# Designing a minibinder for the response regulator PleD

A phenylalanine on a target helix is the landmark of this site on the Planctomycetota response regulator PleD, with charged and polar loops nearby. Our 63-residue minibinder meets it mainly through helices 1 and 2. All structures and binding effects here come from computation, not measurement.

Target sequence: MTKRVLDIGNCAFDHTAIRRMLEQRFGAEVRQAHSQAQALGMLKDVDLVLVNRRMDEDDSDGMPIIEAIKSNPETAHIPVMLISNFADYQSRAEKAGAAPGFGKGEMNSPATIERLAACLGEAVR

Starting binder: QPSDAEIDRSFERQLRRYEDGDPEALISLARIAKSGRLTPRQREIVRRLLRRAGSEAFAFAFQ

Predicted structure:
């Protein structure tokens, strides 16, 4: 069963890297959103949401997107991960209901792959 | 693969963010530099920033 991931707020370089990792490791289908408004309209049948700490297009904070998804009973079931290399941001995201996330410097680490597998199922490679 | 224009935009945005005080942007710059997609001038800018920031970030980008 193909899992669907929504990647929110990354620049083209980072989105491409994330998409390739998810496609290669999990066989996932990956879509991109660039803003909170766009992302909240794209949550149907999504298995995992990735939220960049800072939206590439307008520098806005990604944390409110996590809060919006988790405070809405219709979407609160969707696992959400913050993308940040800083532990304090990850802790704040987890207190808001996010799953343990990862940083771009750790994208292919065994710990990151384990966290993704908890949301997406076992890696295909 | 992102286009050269998309790479240039990513570089410019991350450089501005770093200069404005976001230390996480340096990690993104290091990743872009490691990809081999930056011009020699852009790579030298990142190299100087990484040296100023410390050895761990420098080793990541220029291993």
């Amino acid at each position: 069963m193909t899992k669907r991931v929504l990647d929110i707020g990354n620049c083209a370089f980072d989105h491409t890297a994330i998409r390739r990792m998810l496609e290669q490791r999990f066989g996932a289908e990956v879509r991109q959103a660039h803003s909170q408004a766009q992302a909240l309209g794209m949550l149907k049948d999504v298995d995992l949401v990735l939220v960049n700490r800072r939206m590439d297009e307008d520098d806005s904070d990604g944390m409110p997107i996590i809060e919006a998804i988790k405070s809405n009973p219709e979407t609160a079931h969707i696992p959400v991960m913050l993308i940040s290399n800083f532990a304090d941001y990850q802790s704040r995201a987890e207190k808001a209901g996010a799953a343990p996330g990862f940083g771009k410097g750790e994208m292919n680490s065994p710990a990151t792959i384990e966290r993704l597998a908890a949301c997406l199922g076992e890696a295909v490679r | 693969q992102p286009s050269d224009a998309e790479i240039d935009r990513s570089f410019e945005r991350q450089l501005r963010r770093y200069e404005d005080g976001d230390p996480e942007a340096l990690i993104s710059l290091a990743r872009i530099a490691k990809s081999g997609r930056l011009t020699p001038r852009q790579r030298e800018i990142v190299r100087r920033l990484l040296r100023r920031a410390g050895s761990e970030a420098f080793a990541f980008a220029f291993q």

Each design is built on, and compared with, the best so far, which I call the working design. Mutations always refer to the binder.

## The helix faces and the target's polar loops

The first design combines Glu24Leu and Ser28Arg. Glu24 forms a salt bridge with target Arg53, hydrogen-bonds to Ser84 and Asn85, and rests against Phe86, while Ser28 only grazes target Asp14 and Lys104. This binder should bind far less avidly than the starting one. No reliable binding mode emerges, plausibly because leucine cannot supply glutamate's polar bonds, though Arg28 may contribute.

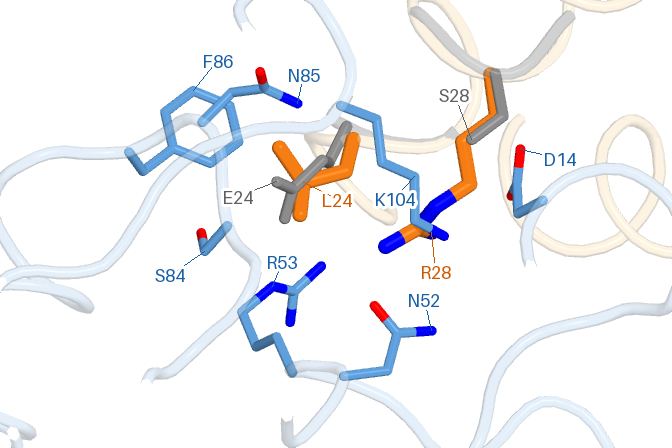
Glu24Leu and Ser28Arg overlaid on the earlier pose near target Arg53, Asn85 and Lys104, with old side chains gray, new ones orange and target residues blue. In every panel, a dashed line is a polar contact in that particular model; the text goes by what most predictions agree on, which may be fewer bonds.

Next, Glu6Trp replaces a helix 1 residue lying against target Ala12. Incorporating it is predicted to reduce affinity sharply. The binder has no convincing placement, so the bulky ring or the lost charge may be poorly tolerated here.

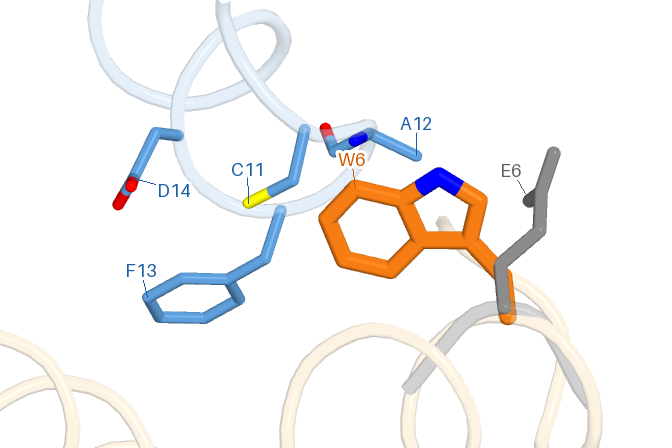
Glu6Trp overlaid on the earlier pose beside target Cys11, Ala12 and Phe13.

Gln1Tyr, Arg16Lys and Glu24Asn come together. Gln1 brushes target Thr16 and Arg20, Arg16 pairs with target Asp59, and Glu24 has its polar network. Relative to the working design, the modelled interaction is much weaker, and its geometry is uncertain. Asparagine is shorter than glutamate and neutral, making the Arg53 salt bridge one suspect.

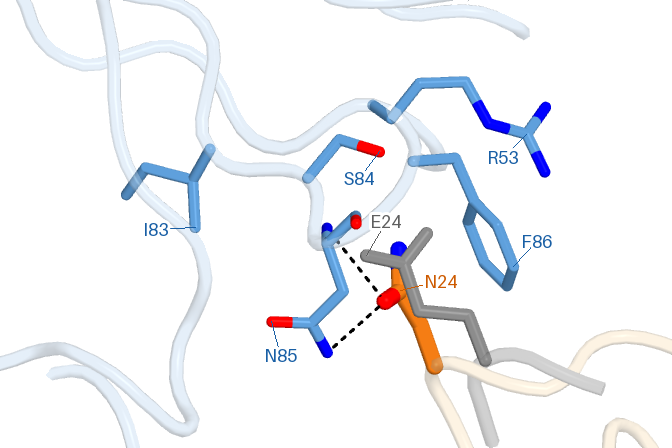
Glu24Asn near target Arg53, Ser84, Asn85 and Phe86.

Arg13Thr and Arg17Ala alter helix 1. Both arginines pair with target Asp56, and Arg17 also reaches Asp59 while crowding the like-charged Arg54. The pair probably leaves the binder holding far less tightly. It finds no dependable pose, perhaps because removing both charges leaves this acidic loop too little to grip.

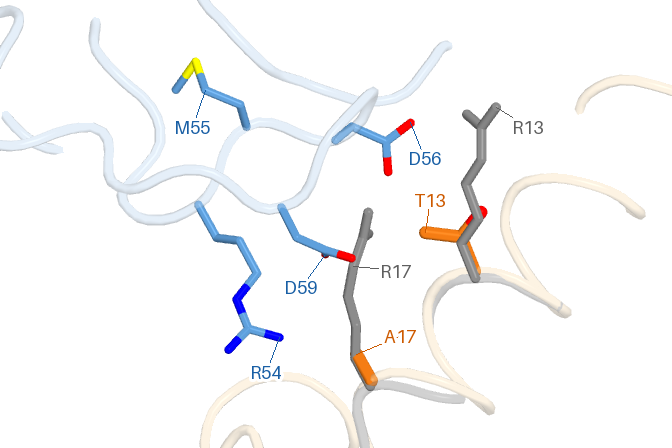
Arg13Thr and Arg17Ala overlaid on the earlier pose near target Arg54, Asp56 and Asp59.

Glu24His comes with Ile27Val, changing two residues that touch target Asn85. This binder should bind much less avidly than the working design. Its position is unresolved, and a likely reason is that histidine offers target Arg53 no negative charge.

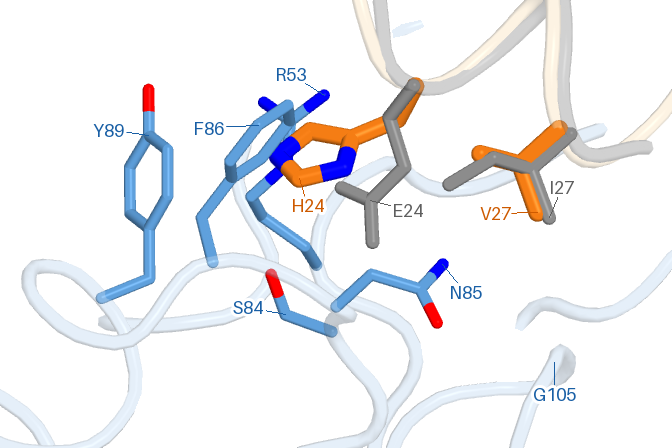
Glu24His and Ile27Val overlaid on the earlier pose near target Arg53, Asn85 and Phe86.

Arg16Lys and Glu24Arg change the partners of target Asp59 and Arg53, respectively. Incorporating them is expected to cut affinity steeply. No trustworthy complex forms. Lysine preserves the charge at 16, whereas arginine at 24 would presumably repel target Arg53.

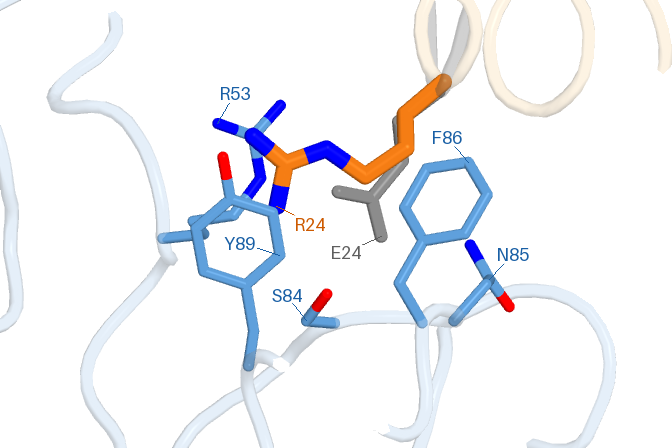
Glu24Arg overlaid on the earlier pose near target Arg53, Ser84 and Phe86.

Now take Gln14Tyr, Arg17Leu and Ile27Val. Gln14 hardly reaches target Asp14 and Asp56, Arg17 binds the acidic loop beside target Arg54, and Ile27 touches Asn85. Together they make the predicted interaction stronger, and this becomes the working design. Tyr14 lies against target Cys11 and hydrogen-bonds to Asp14, Leu17 contacts Arg54, and Val27 still meets Asn85. Binder Arg13 moves its salt bridge from Asp56 to Asp59 and bonds to the Met55 backbone. The new tyrosine contacts and the relief of repulsion could both help.

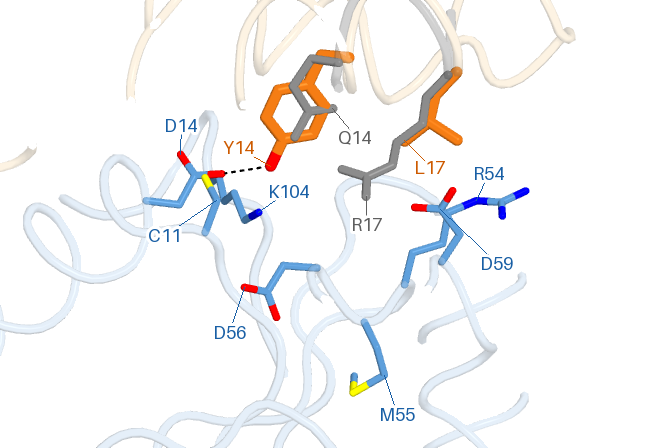
Gln14Tyr and Arg17Leu near target Cys11, Asp14, Arg54 and Asp56.

Glu24Asp and Arg31Lys both conserve charge. Glu24 holds the target's Arg53, Ser84 and Asn85, while Arg31 lies against target Phe13 and Lys104 and pairs with Asp14. These mutations probably leave binding far less tight. Asp24 retains the polar network, but Lys31 keeps only Lys104, and binder Leu17 loses Arg54. I suspect lysine lacks the reach and flat guanidinium group needed at 31, though that change is not isolated.

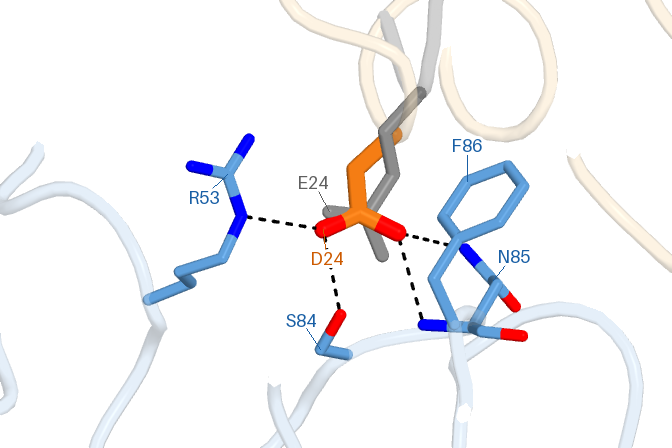
Glu24Asp near target Arg53, Ser84, Asn85 and Phe86.

## The Cys11 patch and the binder's periphery

Glu6Ala and Arg13Lys change the neighbor of target Ala12 and the residue spanning target Met55, Asp56 and Asp59. This binder should bind less avidly than the working design. Ala6 makes no lasting contact, and Lys13 pairs with both aspartates but gives up the Met55 backbone bond. Either loss could be responsible.

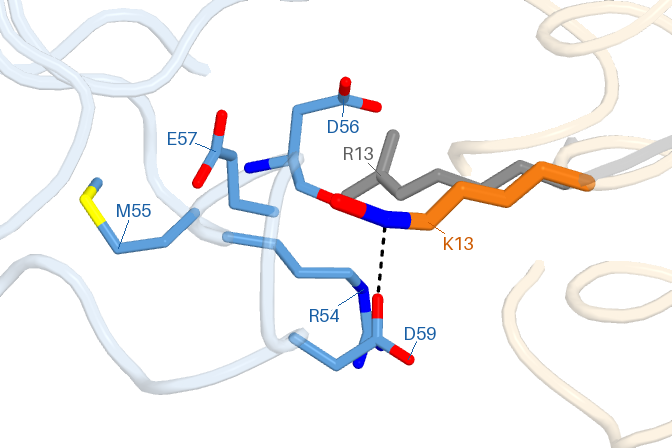
Arg13Lys near target Met55, Asp56 and Asp59.

Glu44Ala changes a helix 3 residue with no persistent target contact. It is predicted to leave affinity essentially unaltered and is not kept. Alanine likewise stays clear of the target, which probably explains the result.

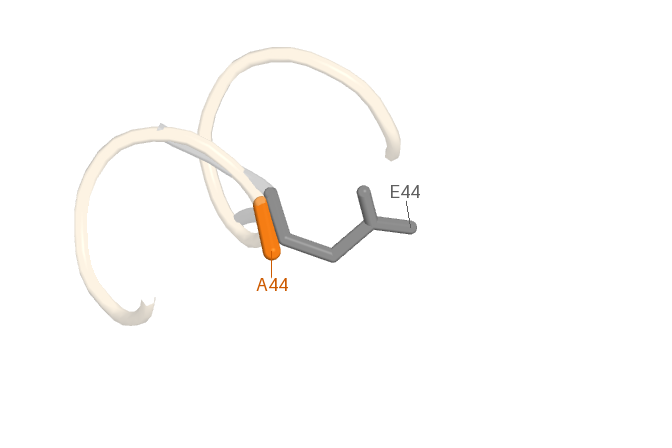
Glu44Ala, with no target residue close enough to draw.

Pro2Ala, Arg13Leu and Arg31Thr form the next design. Pro2 touches target Ala12 and Thr16, Arg13 holds the Asp59 loop, and Arg31 links target Phe13, Asp14 and Lys104. The computed interaction is much weaker, with no settled arrangement. Stripping charged partners from separate acidic patches is a plausible cause.

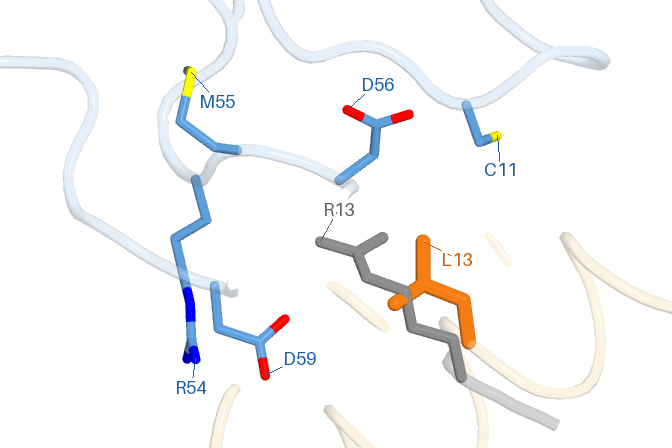
Arg13Leu near target Met55, Asp56 and Asp59.

Next are Gln1Ser and Ser10Ile. Gln1 now has no stable contact, and Ser10 only skims target Cys11 and Phe13. The pair probably makes the binder hold more tightly, and both are carried forward. Ile10 settles against Cys11 and Ser1 brushes target Thr16 and Arg20, although binder Pro2 loses Thr16. A larger nonpolar side chain seems well suited to the cysteine, but Ser1 may share the credit.

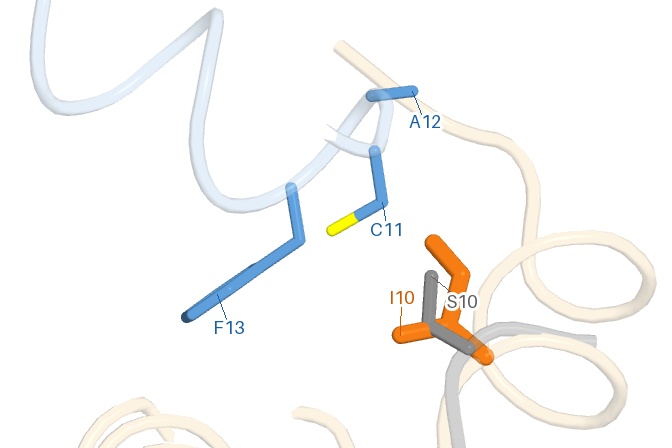
Ser10Ile beside target Cys11, Ala12 and Phe13.

Glu6Gln, Ile10Val and Leu17Val affect a now faint contact with target Ala12 and the packing against Cys11 and Arg54. This binder should bind less avidly than the working design. All keep their partners, and binder Pro2 and Asp22 even add contacts, so the contacts do not explain the drop. Smaller, helix-disfavoring valines are one possibility.

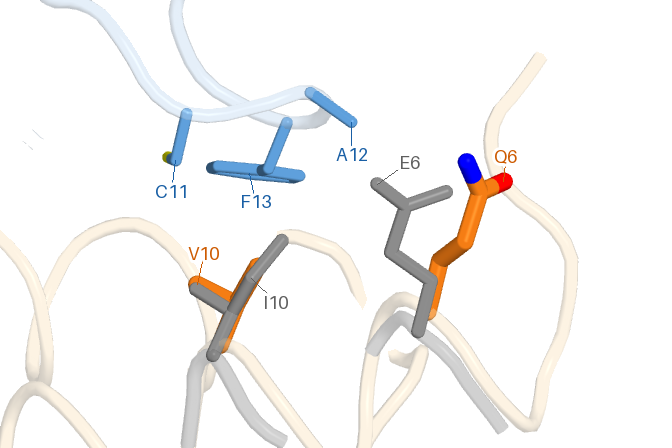
Glu6Gln and Ile10Val beside target Cys11, Ala12 and Phe13.

Pro40Glu alters a helix 3 position that does not engage the target. Affinity is expected to stay about the same, so the working design stands. Glu40 finds no partner either, presumably being too far away.

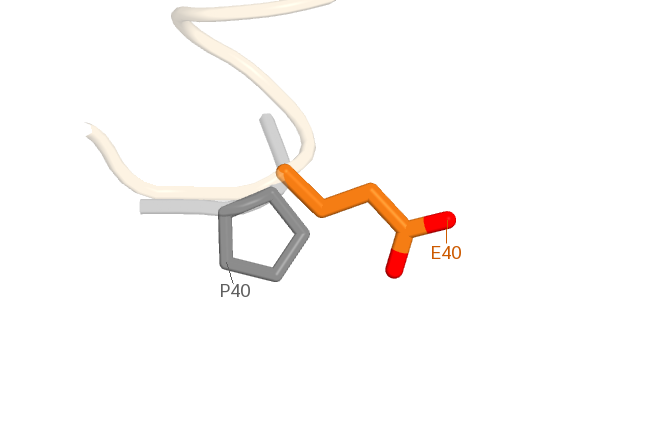
Pro40Glu, with no target residue within drawing range.

## Around the target's Phe86 and Phe13

Asp22Ser, Glu24Arg and Ile32Phe arrive together. Asp22 pairs with target Arg53 and Arg54, Glu24 also binds Arg53, and Ile32 rests on target Phe13. They make the predicted interaction far weaker, and the binder cannot be placed reliably. Removing one acid and reversing the other probably turns attraction to these arginines into repulsion, obscuring any effect of Phe32.

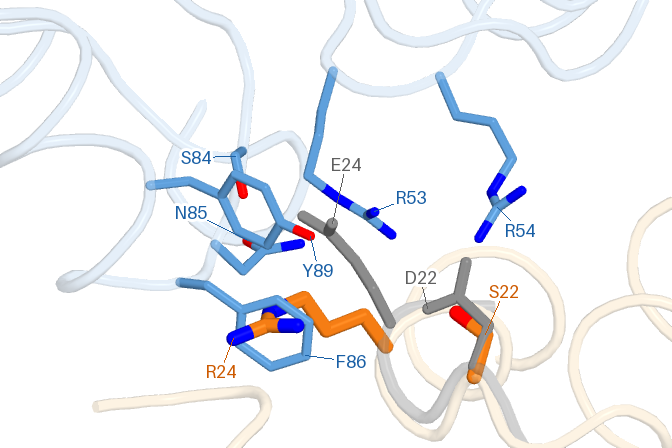
Asp22Ser and Glu24Arg overlaid on the earlier pose near target Arg53, Arg54 and Phe86.

Pro23Trp replaces the proline that starts helix 2 and leans on target Phe86. It probably leaves the binder holding more tightly, and it joins the working design. Yet Trp23 only grazes Phe86 and binder Val27 loses Asn85, so the contacts do not account for this gain.

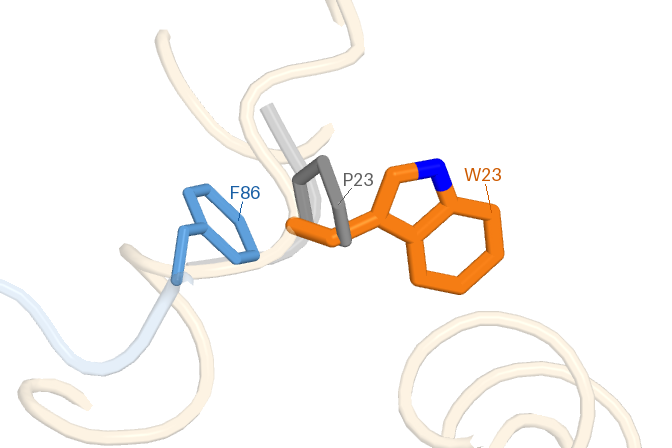
Pro23Trp beside target Phe86.

Tyr14Gln comes with Ser55Pro. Tyr14 engages target Cys11 and Asp14, while Ser55 in helix 3 has no regular partner. This binder should bind far less avidly than the working design. Neither new residue holds a contact, and binder Arg16 loses target Asp59. That fits an important role for the tyrosine, though proline could also distort helix 3.

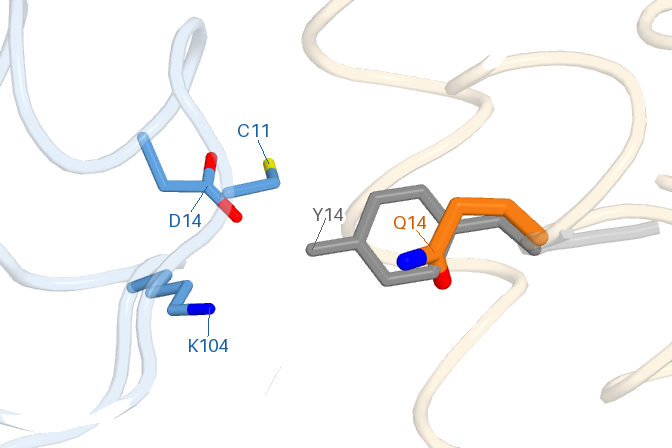
Tyr14Gln near target Cys11, Asp14 and Lys104.

Ile32Leu, Glu44Ala and Arg52Asn change a neighbor of target Phe13 and two noncontacting helix 3 residues. Incorporating them is predicted to make little difference to affinity, and they are not kept. Leu32 still meets Phe13, the other two stay clear, and binder Glu6 now sits near the like-charged target Asp56. Either aliphatic isomer seems to suit the ring.

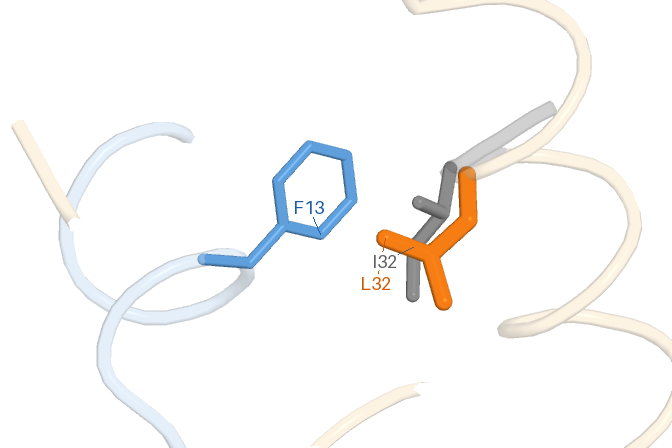
Ile32Leu beside target Phe13.

## What this site asks of a binder

The best design overall carries Gln1Ser, Ser10Ile, Gln14Tyr, Arg17Leu, Pro23Trp and Ile27Val. It is predicted to bind far better than the starting binder, with a confidently modelled interface.

Final binder: SPSDAEIDRIFERYLRLYEDGDWEALVSLARIAKSGRLTPRQREIVRRLLRRAGSEAFAFAFQ

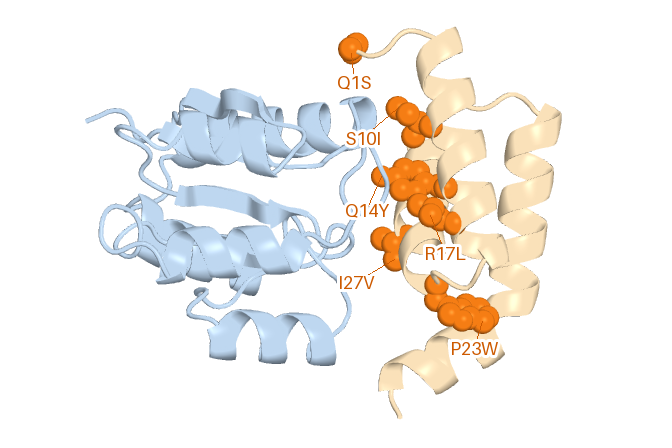
The final complex, with the target pale blue, the binder pale orange and the mutated side chains as orange spheres.

The predictions favor a largely nonpolar cover for target Phe13 and Cys11. Binder Pro2, Ile7, Ile32 (or leucine) and Ser35 surround the phenylalanine, while Ile10 and Tyr14 meet the cysteine, the tyrosine also bonding to target Asp14. Leucine is favored at 17 beside target Arg54, and tryptophan at 23, for unclear reasons.

Around this patch, they favor complementary charges: Asp22 and Glu24 facing target Arg53 and Arg54, Arg13 and Arg16 facing Asp59, and Arg31 facing Asp14. Glu24 also supplies the hydrogen bonds to target Ser84 and Asn85.

Avoid tryptophan at 6, and be wary of replacing Glu6, Arg13, Tyr14, Glu24 or Arg31. Every design that does so has weaker predicted binding, even with similar side chains, although most of that evidence comes from combined mutations. Helix 3 positions 40, 44 and 52 appear tolerant but offer no predicted gain.